# Supplementary Note: Sequential Redesign of a Minibinder against a Helix-Turn-Helix Domain Protein

The target was the helix-turn-helix domain protein from *Planctopirus limnophila*.

Target sequence: MKPNELPEVFSRNLKAARQRAGMSQRKLAEITGCSFASVCRWETGRESPNLTTIVKLAEGLQVPPEALLTNFGFEMLQPISA

Starting binder sequence, 86 residues: LSELFSKEQLIKVLVAYYRLNGEGYLRASSPEERRRARKVIVDHGDDFIEMMEEVIGMPEMDDAEREFLRRLLARFIRVKEEAKAD

The predicted pose of the binder on its target:
């Protein structure tokens, strides 16, 4: 995993997890308390949120938080059992 | 937050963050890659440190896990100092 891919790794995994959950960007922002503009920027790959926000996004998407930060995110984007 | 994620998942996300950003800065292959990793470390490194300390302080952490995370934290602090001086 290359360091210059952090925004791309996170942005791809965020978008994939959101789409798999059937959520719009606005819905994800609503349930996590993030702004719609921030979700859009994060999905473009030009910036990354802090780790606390990454964990909140994973909670809202019901995926393991480490899945948003790994290249093998498809398998790890499976919903977490309650 | 910790009620929804296991201790093991919290350790995994901390390790993943360090590998991507900390190791990413140290092993960057181009000036652009280094600048991107540097920005994440400078902008968000304190948040990462705060979460590391919170997880290290959890009573359910065993001694080996706690020591591993303390060493990882010490390494990240050195990386952050290098990135800020860069």
């Amino acid at each position: 995993m290359k360091p210059n891919e952090l925004p791309e790794v996170f942005s791809r995994n965020l978008k994939a997890a959101r789409q798999r959950a059937g959520m719009s960007q606005r819905k994800l922002a609503e349930i996590t308390g993030c702004s719609f503009a921030s979700v859009c920027r994060w999905e473009t790959g030009r910036e990354s949120p802090n780790l606390t926000t990454i964990v909140k996004l994973a909670e809202g998407l019901q995926v393991p938080p480490e899945a948003l930060l790994t290249n093998f995110g498809f398998e790890m984007l499976q919903p977490i059992s309650a | 937050l910790s009620e929804l994620f296991s201790k093991e998942q919290l350790i995994k996300v901390l390790v993943a963050y360090y590998r991507l950003n900390g190791e990413g800065y140290l092993r960057a292959s181009s000036p652009e890659e280094r600048r991107r990793a540097r920005k994440v470390i400078v902008d968000h490194g304190d948040d990462f440190i705060e979460m590391m300390e919170e997880v290290i302080g959890m009573p359910e952490m065993d001694d080996a896990e706690r020591e591993f995370l303390r060493r990882l934290l010490a390494r990240f602090i050195r990386v952050k100092e290098e990135a800020k001086a860069d």

All structures and binding effects described here were inferred by computation; none was observed in an experiment.

## 1. Val13Glu and Asn21Leu

Following Val13Glu and Asn21Leu, the target was predicted to be bound far worse than by the current lead, here the starting design, which was retained. Both residues sat on the binder's first helix. Val13 had lain against target Pro65 and Glu66, and Asn21 against target Leu6. The candidate gave no reliable pose, so its new contacts could not be read. Glutamate at position 13 would probably have set a negative charge beside the target's own Glu66, but the two mutations were not separated.

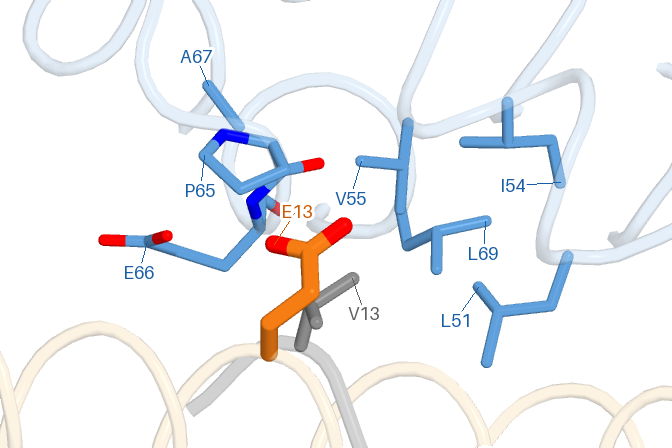
Close-up of Val13Glu laid onto the earlier design's pose, with the old side chain gray, the new one orange and target residues Leu51, Ile54, Val55, Pro65, Glu66, Ala67 and Leu69 blue. Each close-up shows one of several predicted models, with close polar atoms joined by dashes; the discussion ignores those that don't recur across predictions.

## 2. Gln9Glu and Val40Ile

In our reading, Gln9Glu with Val40Ile was a large predicted loss for binding, and the lead stayed as it was. Gln9, on the first helix, had rested on target Pro65; Val40, on the second, had covered target Leu6. The interface of the candidate could not be modelled with confidence. Val40Ile merely enlarged a nonpolar side chain, whereas Gln9Glu introduced a negative charge in an area containing target Glu66. That charge may have been the problem, although the pair was tested only together.

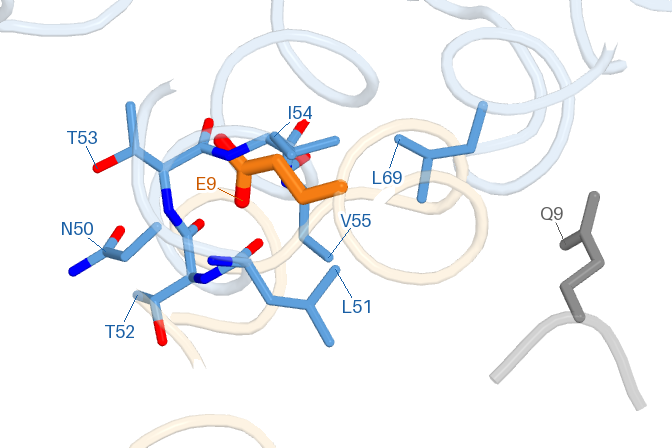
Close-up of Gln9Glu laid onto the earlier design's pose, with target residues Asn50, Leu51, Thr52, Thr53, Ile54, Val55 and Leu69.

## 3. Leu1Gln and Arg36Lys

Mutant Leu1Gln/Arg36Lys: predicted target binding greatly diminished, and the current lead was kept. Leu1, in the binder's leading loop, had touched target Val55. Arg36, on the second helix, had made no lasting contact with the target. No trustworthy pose emerged for the candidate. Replacing leucine with polar glutamine would be expected to weaken a greasy contact with Val55, but that alone hardly explains so large a drop, and the contacts offered no fuller account.

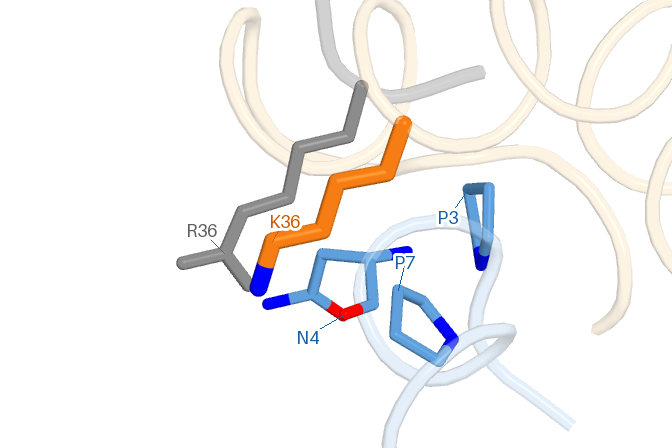
Close-up of Arg36Lys laid onto the earlier design's pose, with target residues Pro3, Asn4 and Pro7.

## 4. Gly24Ala and Met51Val

When Gly24Ala and Met51Val were applied to the binder, predicted binding went up, and both mutations were carried forward into a new current lead. Gly24, on the first helix, made no steady target contact before or after. Met51, on the second helix, had reached target Leu51, Thr52 and Val55; Val51 kept only Leu51. Elsewhere, binder Tyr17 gained target Ile54, while Glu33 lost its hydrogen bond to target Asn4. The gain therefore came without a larger contact at position 51. Alanine generally favors helix more than glycine does, which may have helped, but the contributions were not isolated.

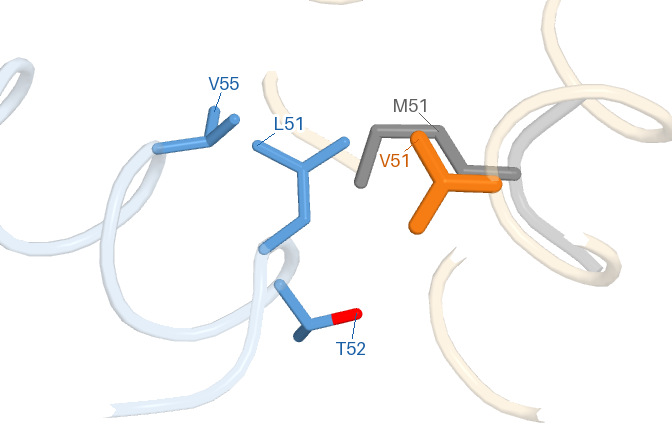
Close-up of Met51Val, with target residues Leu51, Thr52 and Val55.

## 5. Gln9Tyr, Val13His, Tyr17Val and His44Ser

Put simply, Gln9Tyr, Val13His, Tyr17Val and His44Ser together were predicted to make this binder hold the target far less tightly, and none was adopted. The first three lay on the first helix. Gln9 had met target Pro65, Val13 had met Pro65 and Glu66, and Tyr17 had spanned Leu6, Leu51, Ile54 and Leu69. On the second helix, the His44 side chain had hydrogen-bonded to the backbone of target Ser48 and lain against Pro49 and Asn50. The candidate's pose was too uncertain to interpret. Tyr17Val removed a large aromatic side chain from a nonpolar patch, a plausible cost among four simultaneous changes.

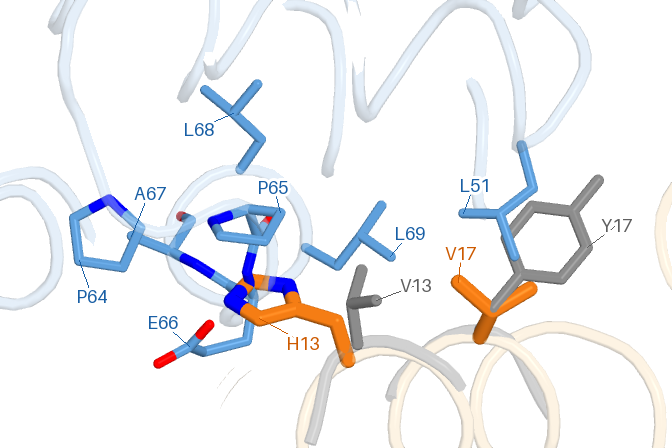
Close-up of Tyr17Val and Val13His laid onto the earlier design's pose, with target residues Leu51, Pro64, Pro65, Glu66, Ala67, Leu68 and Leu69.

## 6. Gln9His, Ser29Asp, Val40Ile and Asp47Asn

Following Gln9His, Ser29Asp, Val40Ile and Asp47Asn, the target was predicted to be bound better than by the current lead, and all four mutations were carried forward. On the first helix, His9 touched target Pro64, Pro65 and Glu66 and hydrogen-bonded to Glu66, where Gln9 had met only Pro65. In a loop, Asp29 gained contact with target Lys2. On the second helix, Ile40 kept Leu6 and added Pro7. Asn47 preserved every contact of Asp47: Asn50, side-chain hydrogen bonds to the backbone of Leu51 and Thr52, and another to Thr52 itself. The broader contacts at positions 9, 29 and 40 fit the improvement, but no single mutation can claim it.

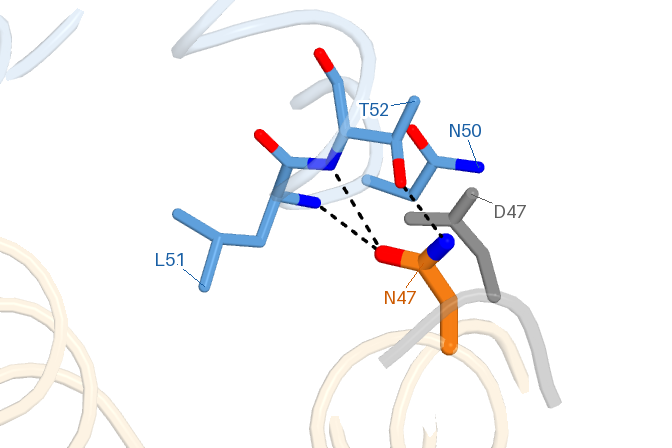
Close-up of Asp47Asn, with target residues Asn50, Leu51 and Thr52.

## 7. Phe5Leu and Phe68Val

In our reading, Phe5Leu with Phe68Val was a predicted non-event for binding, and the lead was unchanged. Phe5, in the leading loop, had covered target Val55, Ala58, Glu59 and Pro65; Leu5 retained only Val55. Position 68, on the third helix, had no steady target contact with either residue. Binder Leu1 also lost Val55, but Leu4 gained Gln62 and Val63, and Val13 gained Leu69. These new nonpolar contacts may have offset what the smaller side chain gave up.

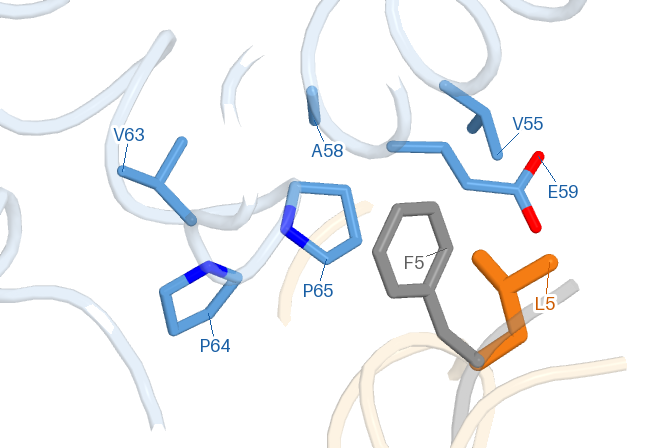
Close-up of Phe5Leu, with target residues Val55, Ala58, Glu59, Val63, Pro64 and Pro65.

## 8. Leu14Asn, Arg19His, Glu33Lys and Ile40Thr

Mutant Leu14Asn/Arg19His/Glu33Lys/Ile40Thr: predicted target binding greatly diminished, so the current lead remained. On the first helix, position 14 grazed target Leu51 before and after, and position 19 made no steady contact. On the second, Glu33 had sat near the like-charged target Glu5, and Lys33 formed a salt bridge with it. Ile40, however, had lain against Leu6 and Pro7, and Thr40 lost both. The whole pose shifted: binder Val13 gained Leu51 and Leu1 lost Val55. The new salt bridge evidently did not rescue the candidate, perhaps because a nonpolar contact had been lost at position 40.

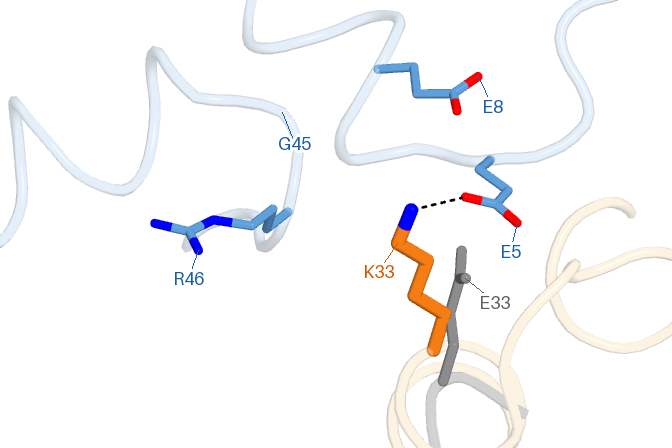
Close-up of Glu33Lys, with the old binder laid onto the new pose and target residues Glu5, Glu8, Gly45 and Arg46.

## 9. Val13Glu and Arg36Lys

When Val13Glu and Arg36Lys were applied to the binder, predicted binding went down sharply, and neither was kept. Val13, on the first helix, had lain against target Pro65 and Glu66. Arg36, on the second, now formed a salt bridge with target Glu5 in the current lead. The candidate had no dependable pose. Lysine could in principle preserve the positive charge at 36, so the negative charge placed near Glu66 is the likelier culprit, though this remains an inference from a paired test.

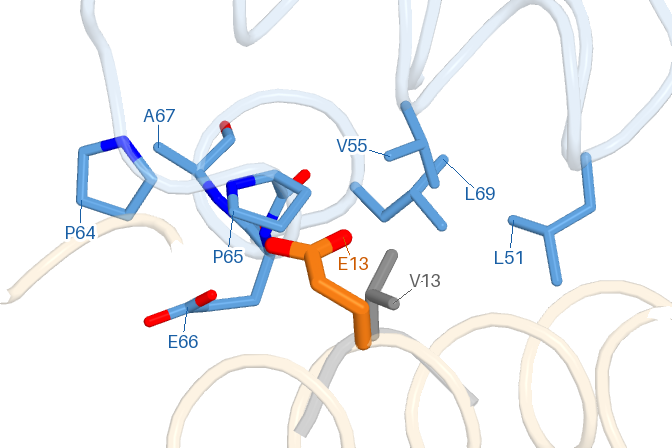
Close-up of Val13Glu laid onto the earlier design's pose, with target residues Leu51, Val55, Pro64, Pro65, Glu66, Ala67 and Leu69.

## 10. Ala16Val, Tyr17Arg, Leu20Met and Phe68Leu

Put simply, Ala16Val, Tyr17Arg, Leu20Met and Phe68Leu together were predicted to make this binder hold the target far less tightly, and the lead stood. Three of the positions lined the first helix: Ala16 touched target Leu69, Tyr17 covered Leu6, Leu51, Ile54 and Leu69, and Leu20 met Leu6, Val9 and Leu69. Phe68, on the third helix, had no steady target contact. No usable pose was obtained. Tyr17Arg would have put a positive charge in a largely nonpolar patch, which may explain much of the loss.

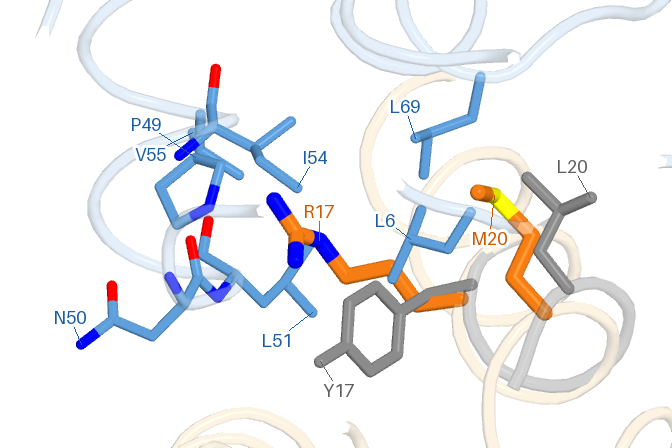
Close-up of Leu20Met and Tyr17Arg laid onto the earlier design's pose, with target residues Leu6, Pro49, Asn50, Leu51, Ile54, Val55 and Leu69.

## 11. Ala16Leu and Asp29Asn

Following Ala16Leu and Asp29Asn, the target was predicted to be bound about as well as by the current lead, which was retained. On the first helix, Leu16 kept target Leu69 and added Glu66 and Thr70; nearby Val13 also gained Leu69. In the loop, Asn29 lost the contact Asp29 had made with Lys2. The larger nonpolar surface at 16 may have balanced the loss of an opposite-charge partner for Lys2.

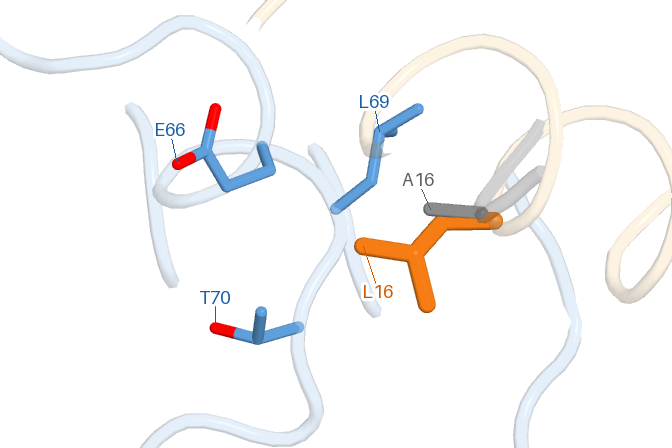
Close-up of Ala16Leu, with target residues Glu66, Leu69 and Thr70.

## 12. Arg27Lys and Val51Ile

In our reading, Arg27Lys with Val51Ile was a predicted non-event for binding, and the lead did not change. Position 27, on the first helix, made no steady target contact with either residue. On the second helix, Ile51 met target Leu51 just as Val51 had, and binder Leu1 gained Lys56. Both mutations were conservative in charge or polarity, in keeping with the flat result.

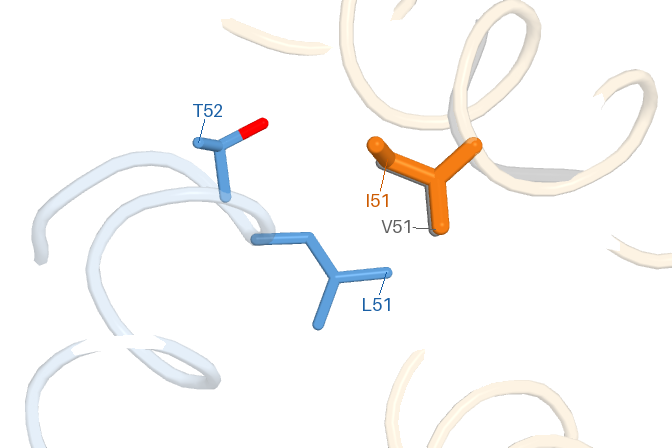
Close-up of Val51Ile, with target residues Leu51 and Thr52.

## 13. Leu1Trp and Ile40Thr

Mutant Leu1Trp/Ile40Thr: predicted target binding diminished, and the current lead was kept. In the leading loop, Trp1 met target Thr52 and Val55, exactly the partners of Leu1. On the second helix, Ile40 had lain against Leu6 and Pro7, while Thr40 made only marginal contact with Leu6 and Ser48. The smaller, more polar threonine probably suited this nonpolar spot poorly, although Leu1Trp was not tested separately.

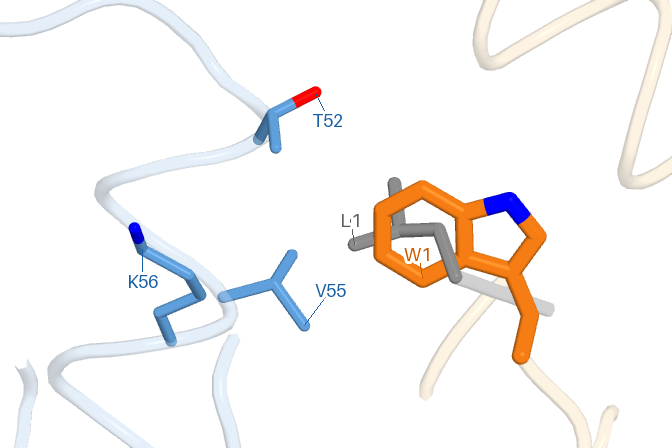
Close-up of Leu1Trp, with target residues Thr52, Val55 and Lys56.

## 14. Glu3Asp, Val13Pro, Ile41Val and Glu82Leu

When Glu3Asp, Val13Pro, Ile41Val and Glu82Leu were applied to the binder, predicted binding went down sharply, and none was adopted. Positions 3, 41 and 82, in the leading loop, second helix and third helix, had no steady target contact before or after. Pro13, on the first helix, still met target Pro65 and Glu66, yet binder Leu4 lost Glu59 and His9 lost Pro65. Proline commonly disrupts helices, so it may have disturbed the binder's own structure rather than its direct contact.

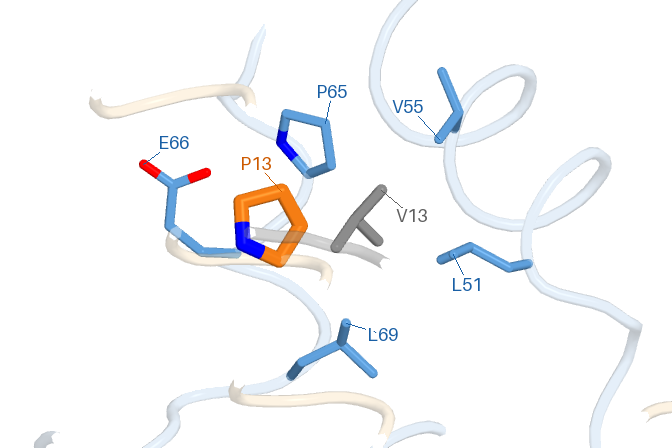
Close-up of Val13Pro, with target residues Leu51, Val55, Pro65, Glu66 and Leu69.

## 15. His9Asn and Ala16Met

Put simply, His9Asn and Ala16Met together were predicted to leave this binder holding the target about as before, and the lead was unchanged. Both positions lay on the first helix. Asn9 kept target Pro65 and the hydrogen bond to Glu66 but lost Pro64. Met16 retained Leu69 and added Glu66 and Thr70, while binder Val13 gained Leu69. Asparagine, like histidine, can hydrogen-bond, which may be why little changed at position 9.

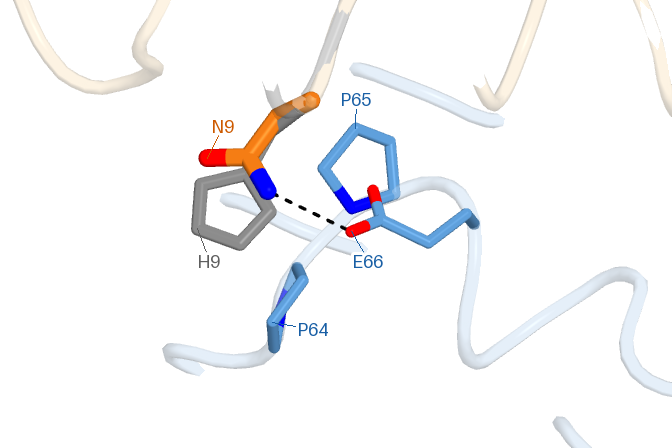
Close-up of His9Asn, with target residues Pro64, Pro65 and Glu66.

## 16. Phe5Met and Asn47Gly

Following Phe5Met and Asn47Gly, the target was predicted to be bound far worse than by the current lead, which remained in place. In the leading loop, Met5 kept target Val55 and Pro65 but lost Ala58 and Glu59; Leu1 also lost Val55. On the second helix, Gly47 lost everything Asn47 had provided: Asn50 and the hydrogen bonds to Leu51 and Thr52. Glycine has no side chain to make such bonds, the likeliest reason for the fall, since Phe5Leu had earlier trimmed position 5 in a candidate of unchanged predicted binding.

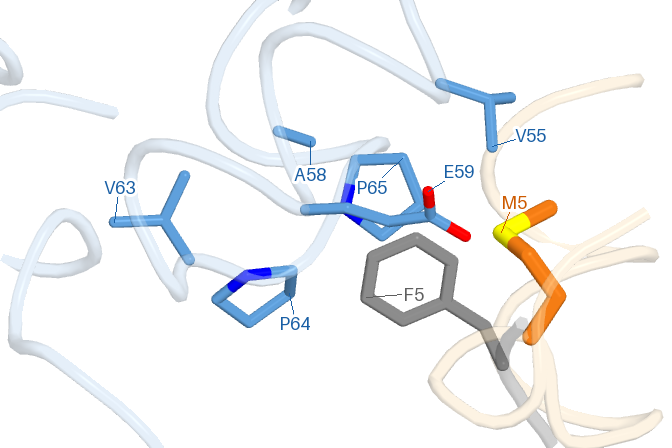
Close-up of Phe5Met, with target residues Val55, Ala58, Glu59, Val63, Pro64 and Pro65.

## The final design

The best design overall was the lead established in the sixth trial. It carried Gln9His, Gly24Ala, Ser29Asp, Val40Ile, Asp47Asn and Met51Val, and was predicted to bind far better than the starting design.

Final binder sequence: LSELFSKEHLIKVLVAYYRLNGEAYLRADSPEERRRARKIIVDHGDNFIEVMEEVIGMPEMDDAEREFLRRLLARFIRVKEEAKAD

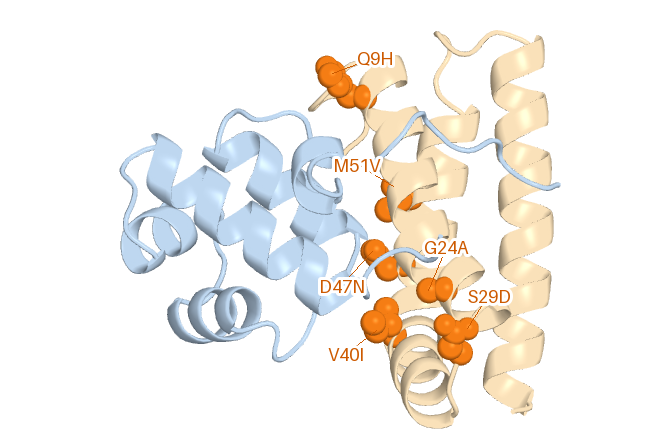
The whole final complex, with the target pale blue, the binder pale orange and the side chains that differ from the start shown as orange spheres.

## What this target wants from a binder

The predictions favored a nonpolar first-helix face, with Tyr17 and Leu20 over target Leu6 and Leu69. Position 16 tolerated alanine, leucine or methionine in the settings tried. Position 13 favored valine: glutamate, histidine and proline all appeared in much weaker candidates, though never alone. Position 9, near target Glu66, favored a neutral hydrogen-bonding side chain such as histidine or asparagine; glutamate and tyrosine occurred only in losing combinations.

On the second helix, position 47 favored asparagine or aspartate, whose side chains hydrogen-bonded to target Leu51 and Thr52, and glycine looked unsuitable. Position 40 favored isoleucine against Leu6 and Pro7, with threonine present in two weaker candidates. Position 51 accepted valine or isoleucine. His44 and Arg36 were best left alone, as their replacements appeared only in losing groups. In the leading loop, position 5 favored a nonpolar side chain, but not necessarily phenylalanine.

Above all, the predictions advised against adding negative charge near Glu66, polarity near Leu6, or proline within the first helix. Because every trial combined mutations, these remain working preferences rather than isolated effects.